# Minibinder replacements against 5-hydroxyisourate hydrolase

The target was 5-hydroxyisourate hydrolase from Pentapetalae.

Target sequence: MKAEDRVSVIGGHLTATTVSDASVGKTSANPNPTRTRPPITTHVLDVSRGSPAAGIEVQLETWKGPEPRPLFGKSYTGGWAFLGSSTTNNDGRSGQLMSVVDDINPGIYRISFNTGKYCPSGFFPYVSIVFEIKETQKREHFHLPLLLSPFSFSTYRGS

Starting binder sequence: GSLKITDIVIQPLKIPGKKVWRLIITFELREGSRVRRLTLKSDVDLSAGTAKELAEELKREVRKFLRKNGVSPSLMNRNIQRAIDLVIEDLKDQ

The predicted pose of the binder on its target:
Amino acid sequence: MKAEDRVSVIGGHLTATTVSDASVGKTSANPNPTRTRPPITTHVLDVSRGSPAAGIEVQLETWKGPEPRPLFGKSYTGGWAFLGSSTTNNDGRSGQLMSVVDDINPGIYRISFNTGKYCPSGFFPYVSIVFEIKETQKREHFHLPLLLSPFSFSTYRGS
Amino acid sequence: GSLKITDIVIQPLKIPGKKVWRLIITFELREGSRVRRLTLKSDVDLSAGTAKELAEELKREVRKFLRKNGVSPSLMNRNIQRAIDLVIEDLKDQ
């Protein structure tokens, strides 16, 4: 995955993970960062079945629109910048959704889950969670799991 | 129809500045056309034990809560027990 900007390879395998580097010029994750994991992680649990939720597509974005934050109630056709995507493995954990960096950029993030593909008879075509990371939190870790039932979900901020 | 637990929702809430989480666990019960919801609030101190120990303690608390509310603890099936395991493991693995 060079530069880019892009793109994952899909062909019936579950290992595809795509990470864009919001920093200009970077092409891949640092092989030996001070951190051992990316600043934002998730875990999808199927609470109604008591199992990890495997095969859920997850996407992470950050807000780069003209306002300091997306305005409530405004429809946007742009402004969210892609950071990475991954599909959950058999343990319900995603691969890397952003570069492994010591300091996460403060700002607004959106993590999204393709729940409709996982549970077509459920209530949620997809779930997106918008959250803020402040300057004072740039060295913290943000674990944002999805606890999923067919007609309910919850999340919490772990570390 | 017989009484069944037809859904469970677990909502962890961190108590600020502590390693204590309040778990709000809601059970949906159905018996024929009747629907009833029971909610347990349990504070879990992540420093008080291993994930396995904390999960087993929470399961004991759930069984006690169900019995107190006239619901057989046998309705706490494997899926419900495993959901508790997974949530506690996720909280501890942070």
């Amino acid at each position: 995955m060079k530069a880019e900007d892009r793109v994952s390879v899909i062909g019936g395998h579950l290992t595809a993970t795509t990470v864009s580097d919001a920093s200009v010029g970077k092409t891949s994750a640092n092989p030996n960062p001070t951190r051992t994991r990316p600043p934002i992680t998730t875990h999808v649990l199927d609470v109604s079945r008591g199992s990890p939720a495997a095969g859920i597509e997850v996407q992470l974005e950050t807000w780069k629109g003209p306002e300091p934050r997306p305005l409530f109630g405004k429809s946007y056709t742009g402004g969210w910048a892609f950071l990475g995507s991954s599909t959950t493995n058999n343990d319900g954990r995603s691969g890397q959704l952003m570069s492994v960096v010591d300091d996460i950029n403060p700002g607004i993030y959106r993590i999204s889950f393709n729940t409709g593909k996982y549970c077509p008879s459920g209530f949620f075509p997809y779930v997106s969670i918008v959250f803020e990371i402040k300057e004072t939190q740039k060295r913290e870790h943000f674990h944002l799991p999805l606890l999923l039932s067919p007609f309910s979900f919850s999340t919490y901020r772990g570390s | 129809g017989s009484l069944k637990i037809t859904d469970i929702v677990i909502q962890p809430l961190k108590i600020p500045g502590k390693k204590v989480w309040r778990l709000i666990i809601t059970f949906e019960l159905r018996e024929g056309s009747r629907v009833r919801r029971l909610t347990l609030k349990s504070d879990v101190d992540l420093s008080a034990g291993t994930a396995k120990e904390l999960a087993e303690e929470l399961k004991r608390e759930v069984r006690k809560f169900l019995r107190k509310n006239g619901v057989s603890p046998s309705l706490m099936n494997r899926n419900i027990q495993r959901a508790i395991d997974l949530v506690i493991e996720d909280l501890k693995d942070q």

All structures and binding effects described here were computed, and confirming them would take experiments.

## The first strand and the second helix

The first mutant, Ile8Leu, altered a residue in the binder's first strand that touched target Val47 and made a backbone hydrogen bond to target Ser149. It scored level with the starting binder, which remained the parent sequence, the best design so far and the basis for the next mutant. Leucine kept both interactions, suggesting that either aliphatic shape fitted.

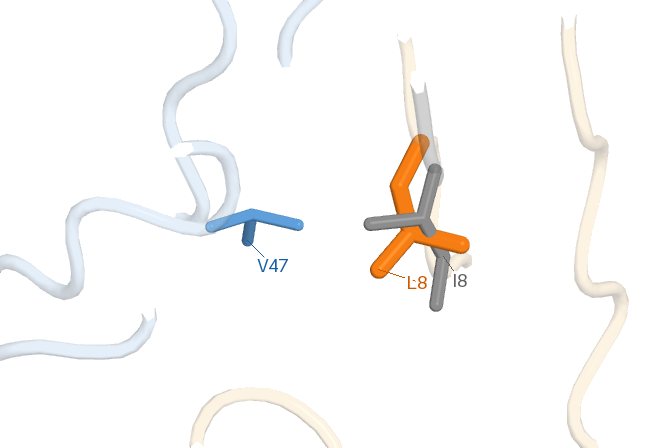
Ile8Leu beside target Val47, with the old side chain in gray, the new one in orange and the target in blue. The close-ups each come from a single predicted structure, whose polar contacts are dashed; the text goes by what most predictions agree on, which may be fewer bonds.

Arg82His/Asp90Gln/Gln94Tyr changed the second helix and the binder's C-terminal residue. Arg82 had rested against target Gly50, Asp90 had hydrogen-bonded to target His43, His143 and Tyr156, and Gln94 had touched target Gly158 and Ser159. The calculation strongly disfavored this mutant. It could not be placed reliably on the target, so its contacts were unknown and no single replacement could be blamed.

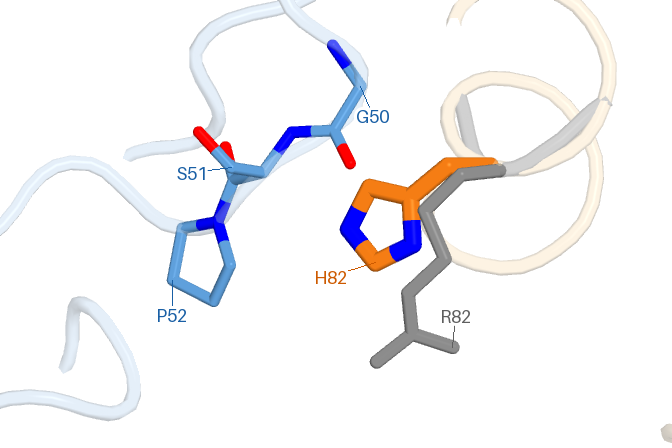
Arg82His laid onto the earlier design's pose, near target Gly50, Ser51 and Pro52.

Asp90Glu lengthened the binder's acidic side chain facing target His43, His143 and Tyr156 by one methylene. This mutant scored far above the parent sequence and took its place. Glu90 gave up the tyrosine hydrogen bond, kept those to the histidines and added contact with target Leu45 and Pro145. Elsewhere, binder Asp7 gained a hydrogen bond to target Ser48, and binder Leu86 traded target Leu45 for Gly50. The extra reach probably let the carboxylate serve the histidines while the carbon chain covered nonpolar surface.

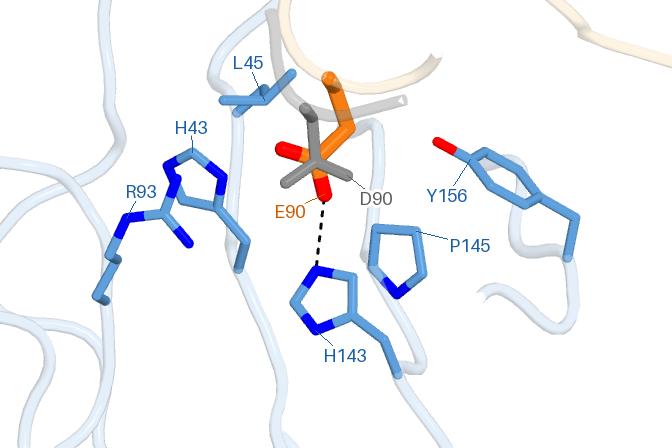
Asp90Glu among target His43, Leu45, Arg93, His143, Pro145 and Tyr156.

## The edges of the interface

In Asp7Val/Asn79Trp/Gln94Leu, the outgoing Asp7 had hydrogen-bonded to target Ser48 and Asn79 had leaned on target Arg49. Gln94 by then hydrogen-bonded to target Tyr156 and the backbone of target Ser159. Predicted binding was essentially unchanged, and the mutant was not kept. Val7 met target Val47 while binder Ile8 lost it, Trp79 stayed against target Arg49, and Leu94 found no lasting partner. Either gains and losses cancelled or those polar contacts mattered little.

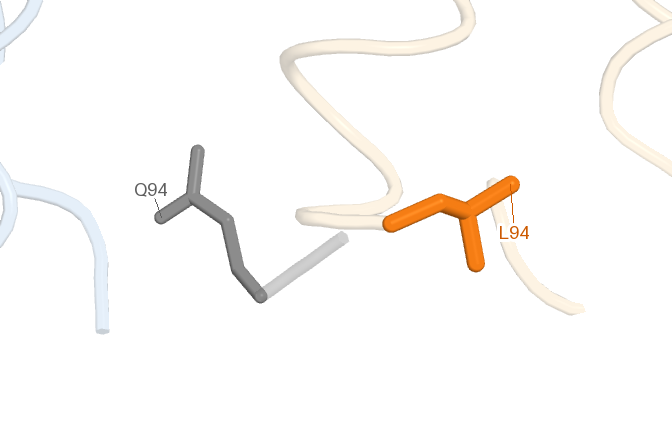
Gln94Leu, with the old binder laid onto the new pose and no target residue close enough to draw.

Trp21Ile/Asn79Asp/Leu91Phe replaced Trp21 in the second strand and Leu91 in the second helix, both against target Tyr156, along with Asn79 beside target Arg49. The result was expected to be a much weaker binder and was dropped. The pose shifted and Ile21 only grazed the tyrosine, although Phe91 and Asp79 retained their partners. Losing the broad tryptophan ring was a plausible cause, but it was never tested alone.

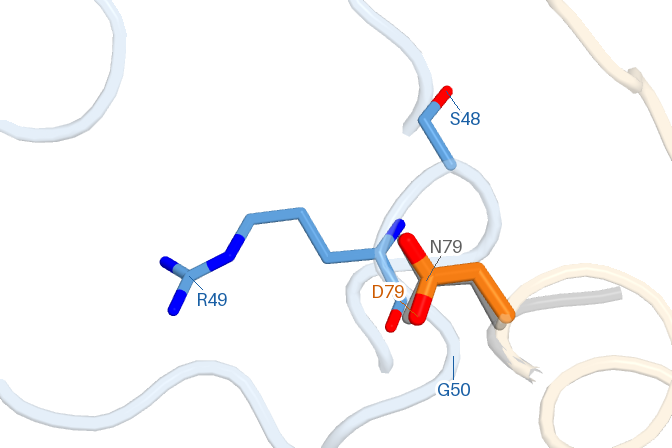
Asn79Asp next to target Ser48, Arg49 and Gly50.

Thr6Val exchanged a hydroxyl for a methyl at a first-strand position with no persistent target contact. The calculation had no clear preference, so threonine stayed. Valine did not engage the target either, which likely explained the tie.

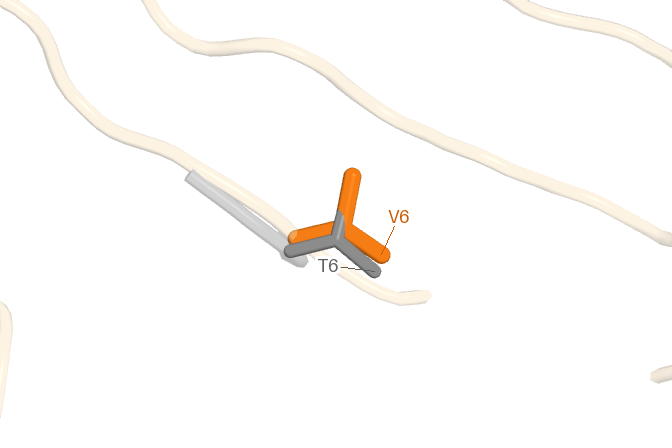
Thr6Val, with no target residue near enough to be shown.

Asp7His/Ser42Val/Leu91Met involved the aspartate bonded to target Ser48, a third-strand serine without a regular target partner, and the leucine against target Tyr156. It scored below the parent sequence. In a shifted pose, His7 only brushed target Pro150, Met91 scarcely reached the tyrosine, and Val42 remained unengaged. Binder Ile8 lost target Val47, while binder Gln94 gained target His143. Looser nonpolar packing may have accounted for the decline.

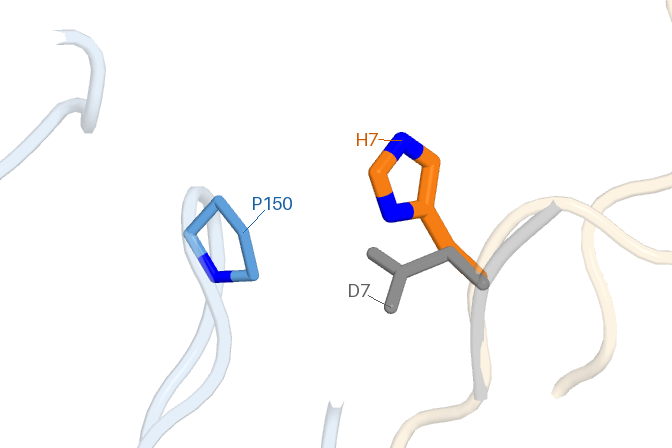
Asp7His near target Pro150, with the old binder laid onto the new pose.

## The C terminus and the strand pairing

Gln94Glu put a charged side chain on the binder's last residue, which had hydrogen-bonded to target Tyr156 and the backbone of target Ser159. The replacement was predicted to stabilize the complex and entered the parent sequence. Glu94 kept the Ser159 bond, lost the tyrosine bond and touched target Gly158.

Larger changes appeared along the binder's first strand. The backbone hydrogen bond to target Ser149 passed from Ile8 to Thr6, Ile5 reached target Val47, and Asp7 switched from target Ser48 to Ser152, which binder Val9 released. The strand seemed to have slid by two residues. That may have mattered more than the new charge, though the contacts did not explain how a terminal replacement would cause it.

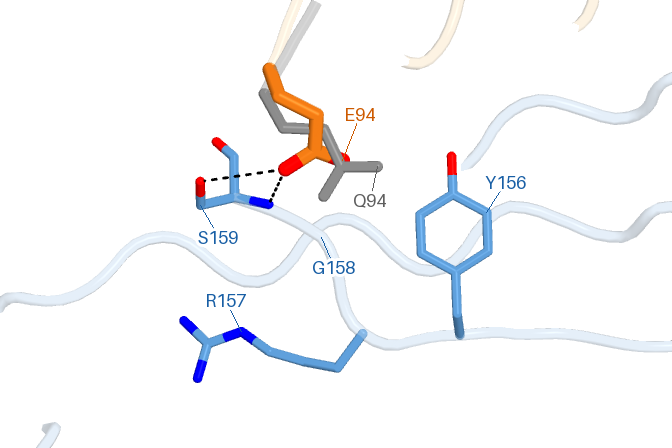
Gln94Glu alongside target Tyr156, Arg157, Gly158 and Ser159.

Asp7Gln removed the charge from a residue that now touched and hydrogen-bonded to target Ser152. It scored about the same as the parent sequence and was not adopted. Glutamine reproduced both interactions, consistent with a serine hydroxyl pairing with either a carboxylate or an amide.

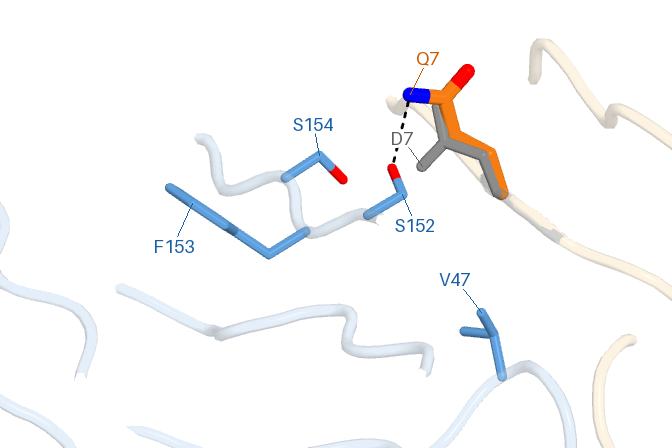
Asp7Gln with target Val47, Ser152, Phe153 and Ser154.

## Around target Val47 and Ser149

Ala83His placed a ring where a small methyl group on the second helix had met target Val47. This was predicted to destabilize the complex severely, and alanine was retained. No dependable binding pose emerged. The likeliest reading was that a bulky, polar side chain could not fit where the helix approached the valine.

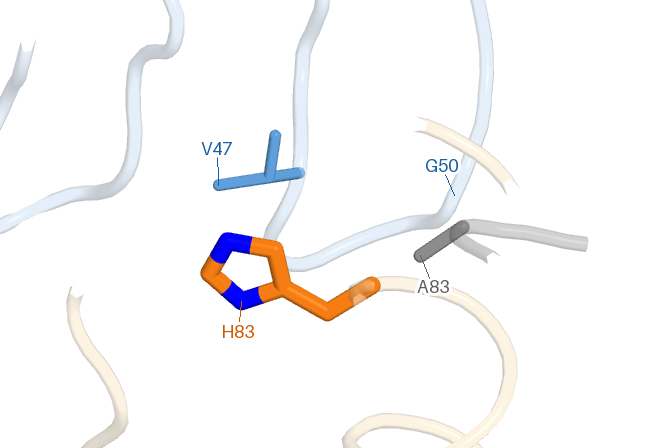
Ala83His near target Val47 and Gly50.

Thr6Val came up again, now that Thr6 made a backbone hydrogen bond to target Ser149. Predicted binding hardly moved, leaving the parent sequence as it was. Valine preserved the bond, as expected for an interaction that needed no side-chain hydroxyl.

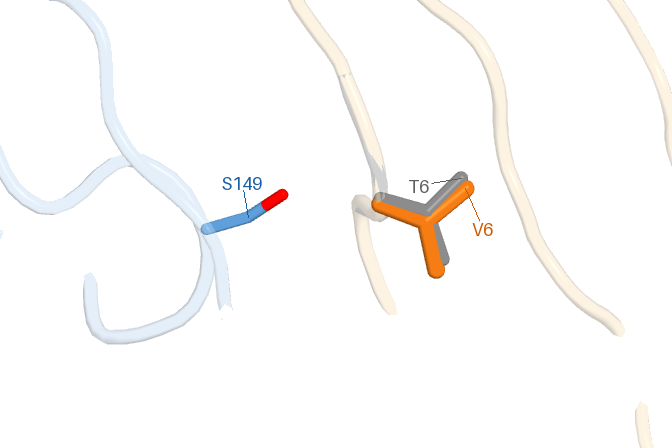
Thr6Val beside target Ser149.

Asp7Gln/Ile10Pro/Asn79Lys changed the aspartate bonded to target Ser152, the isoleucine then lying against target Leu147 and Tyr156, and the asparagine at target Arg49. The calculation favored this mutant, and it became the parent sequence. Each new residue kept its predecessor's partners, but the pose moved. Binder Val9, Val87 and Glu90 gained contact with target Ser154, Leu147 and Pro145, respectively, while Glu90 lost a salt bridge it had by then formed with target Arg93. Closer overall packing may have explained the gain. Because Asp7Gln alone had been neutral, the proline, the lysine or the combination was probably responsible.

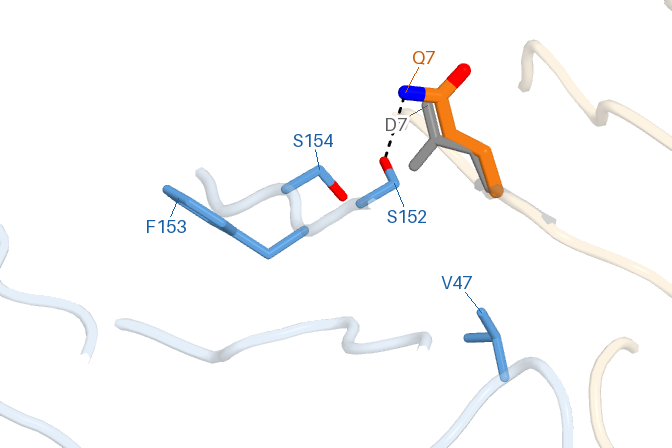
Asp7Gln, from the triple mutant, with target Val47, Ser152, Phe153 and Ser154.

## The nonpolar surface at target Leu45, Val47 and Leu147

Thr6Met/Gln7Ala/Val87Met replaced the binder's partners for target Ser149, Ser152 and Leu147, in that order. It was expected to be a weaker binder and was set aside. Met6 kept the backbone bond and Met87 reached target Tyr156 as well as Leu147, but Ala7 lost the hydrogen bond and only skimmed target Val47 and Ser152. As the pose shifted, binder Leu86 left target Leu45 and binder Glu90 left target Pro145. The shortened residue 7, or a longer residue 87 displacing the helix, could have been the cause.

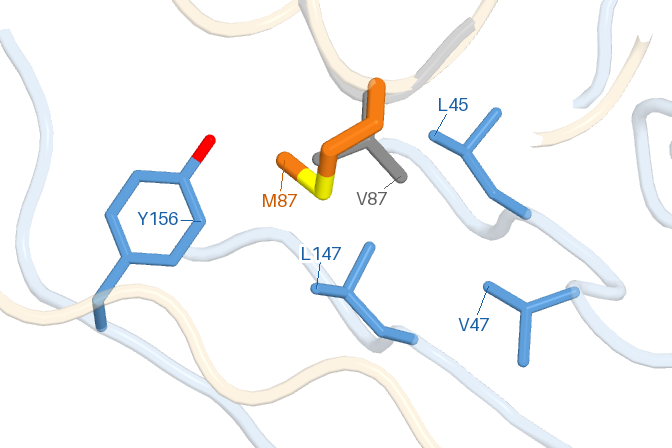
Val87Met among target Leu45, Val47, Leu147 and Tyr156.

Thr6Val was then applied to the current parent sequence, where the Thr6 backbone still bonded to target Ser149. The two scored alike, and threonine remained. The bond survived, again suggesting little role for the hydroxyl, although the pose moved and binder Val87 lost target Leu147.

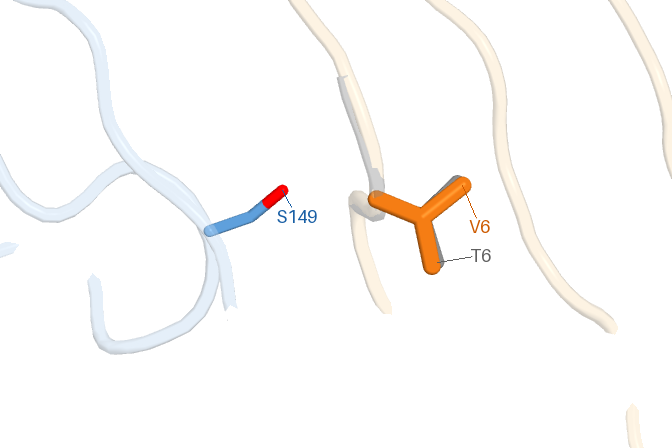
Thr6Val and the neighboring target Ser149.

Ile5Leu moved the branch point of a first-strand side chain resting on target Val47. It was neither favored nor disfavored by the calculation and was not carried forward. Leucine held the same contact despite a shift in pose, so nonpolar character seemed to matter more than exact shape.

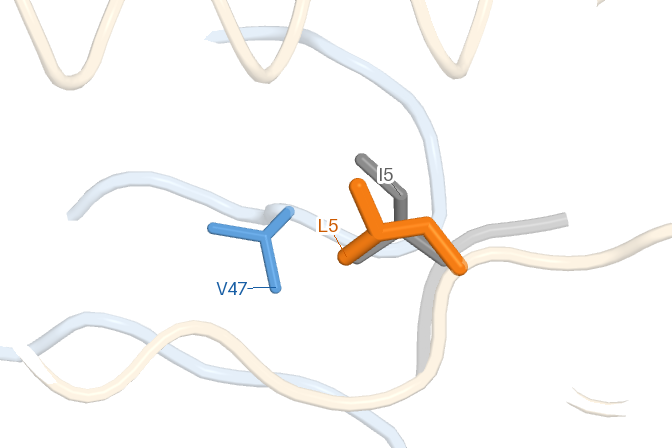
Ile5Leu beside target Val47.

Leu86Tyr introduced an aromatic ring at a helix position touching target Leu45 and Ser51. The mutant scored below the parent sequence. Tyrosine kept those partners and added target Gly50 and Pro52, and binder Arg82 gained hydrogen bonds to the backbone of target Arg49 and Gly50. However, the pose shifted and binder Val87 lost target Leu147. That contact had been lost without penalty in Thr6Val, so a poor fit of the larger, more polar ring was the likelier reason.

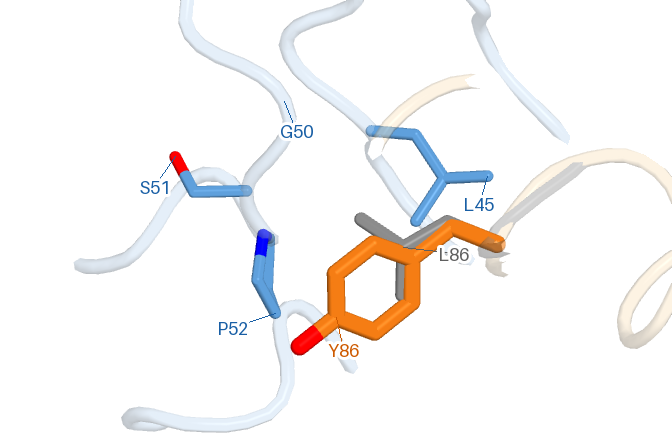
Leu86Tyr with target Leu45, Gly50, Ser51 and Pro52.

## The binder's C terminus at target Gly158

Glu94Gln restored the original amide at a position touching target Gly158. No appreciable change in stability was predicted, and glutamate stayed. Glutamine made the same contact, suggesting that the earlier benefit of Gln94Glu depended on the surrounding sequence and pose.

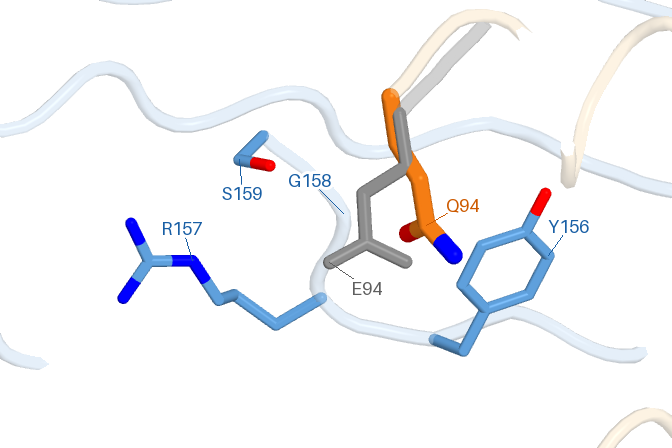
Glu94Gln alongside target Tyr156, Arg157, Gly158 and Ser159.

## The whole interface

The best design carried Asp7Gln/Ile10Pro/Asn79Lys/Asp90Glu/Gln94Glu. It scored far above the starting binder, and its interface was predicted with confidence.

Final binder sequence: GSLKITQIVPQPLKIPGKKVWRLIITFELREGSRVRRLTLKSDVDLSAGTAKELAEELKREVRKFLRKNGVSPSLMNRKIQRAIDLVIEELKDE

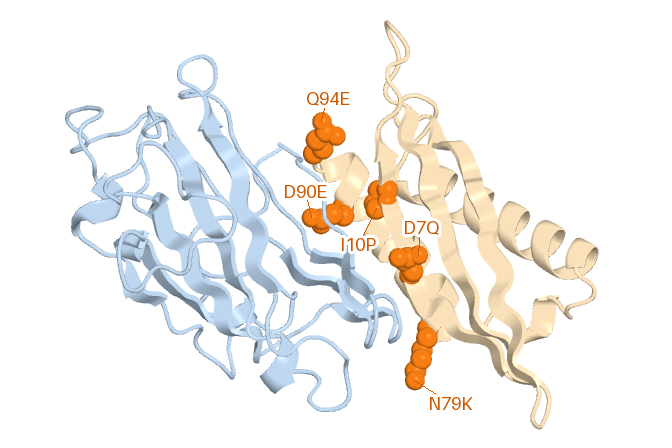
The final complex, with the target in pale blue, the binder in pale orange and side chains that differ from the start as orange spheres.

The predictions favored a binder that laid a strand and a helix against the target. The clearest preference was for glutamate over aspartate at binder position 90, hydrogen-bonding to target His43 and His143 while covering target Leu45 and Pro145. Nonpolar binder residues carried much of the rest: Ile5, Ile8 and Ala83 at target Val47, Leu86 at target Leu45, Val87 and Pro10 at target Leu147, and Pro10, Trp21 and Leu91 at target Tyr156. The binder also offered the backbone of residues 6 and 8 to target Ser149 and Ser154, a polar residue 7 to target Ser152, and Asp93 for a salt bridge with target Arg93.

The calculation tolerated conservative replacements at binder positions 5 to 8 and, in the final design, 94. It disfavored the bulkier rings tried at 83 and 86, even when tyrosine added contacts. Combinations that altered Trp21, Val87 or Leu91 were also disfavored, so the predictions supported keeping those side chains, although their individual effects were never isolated.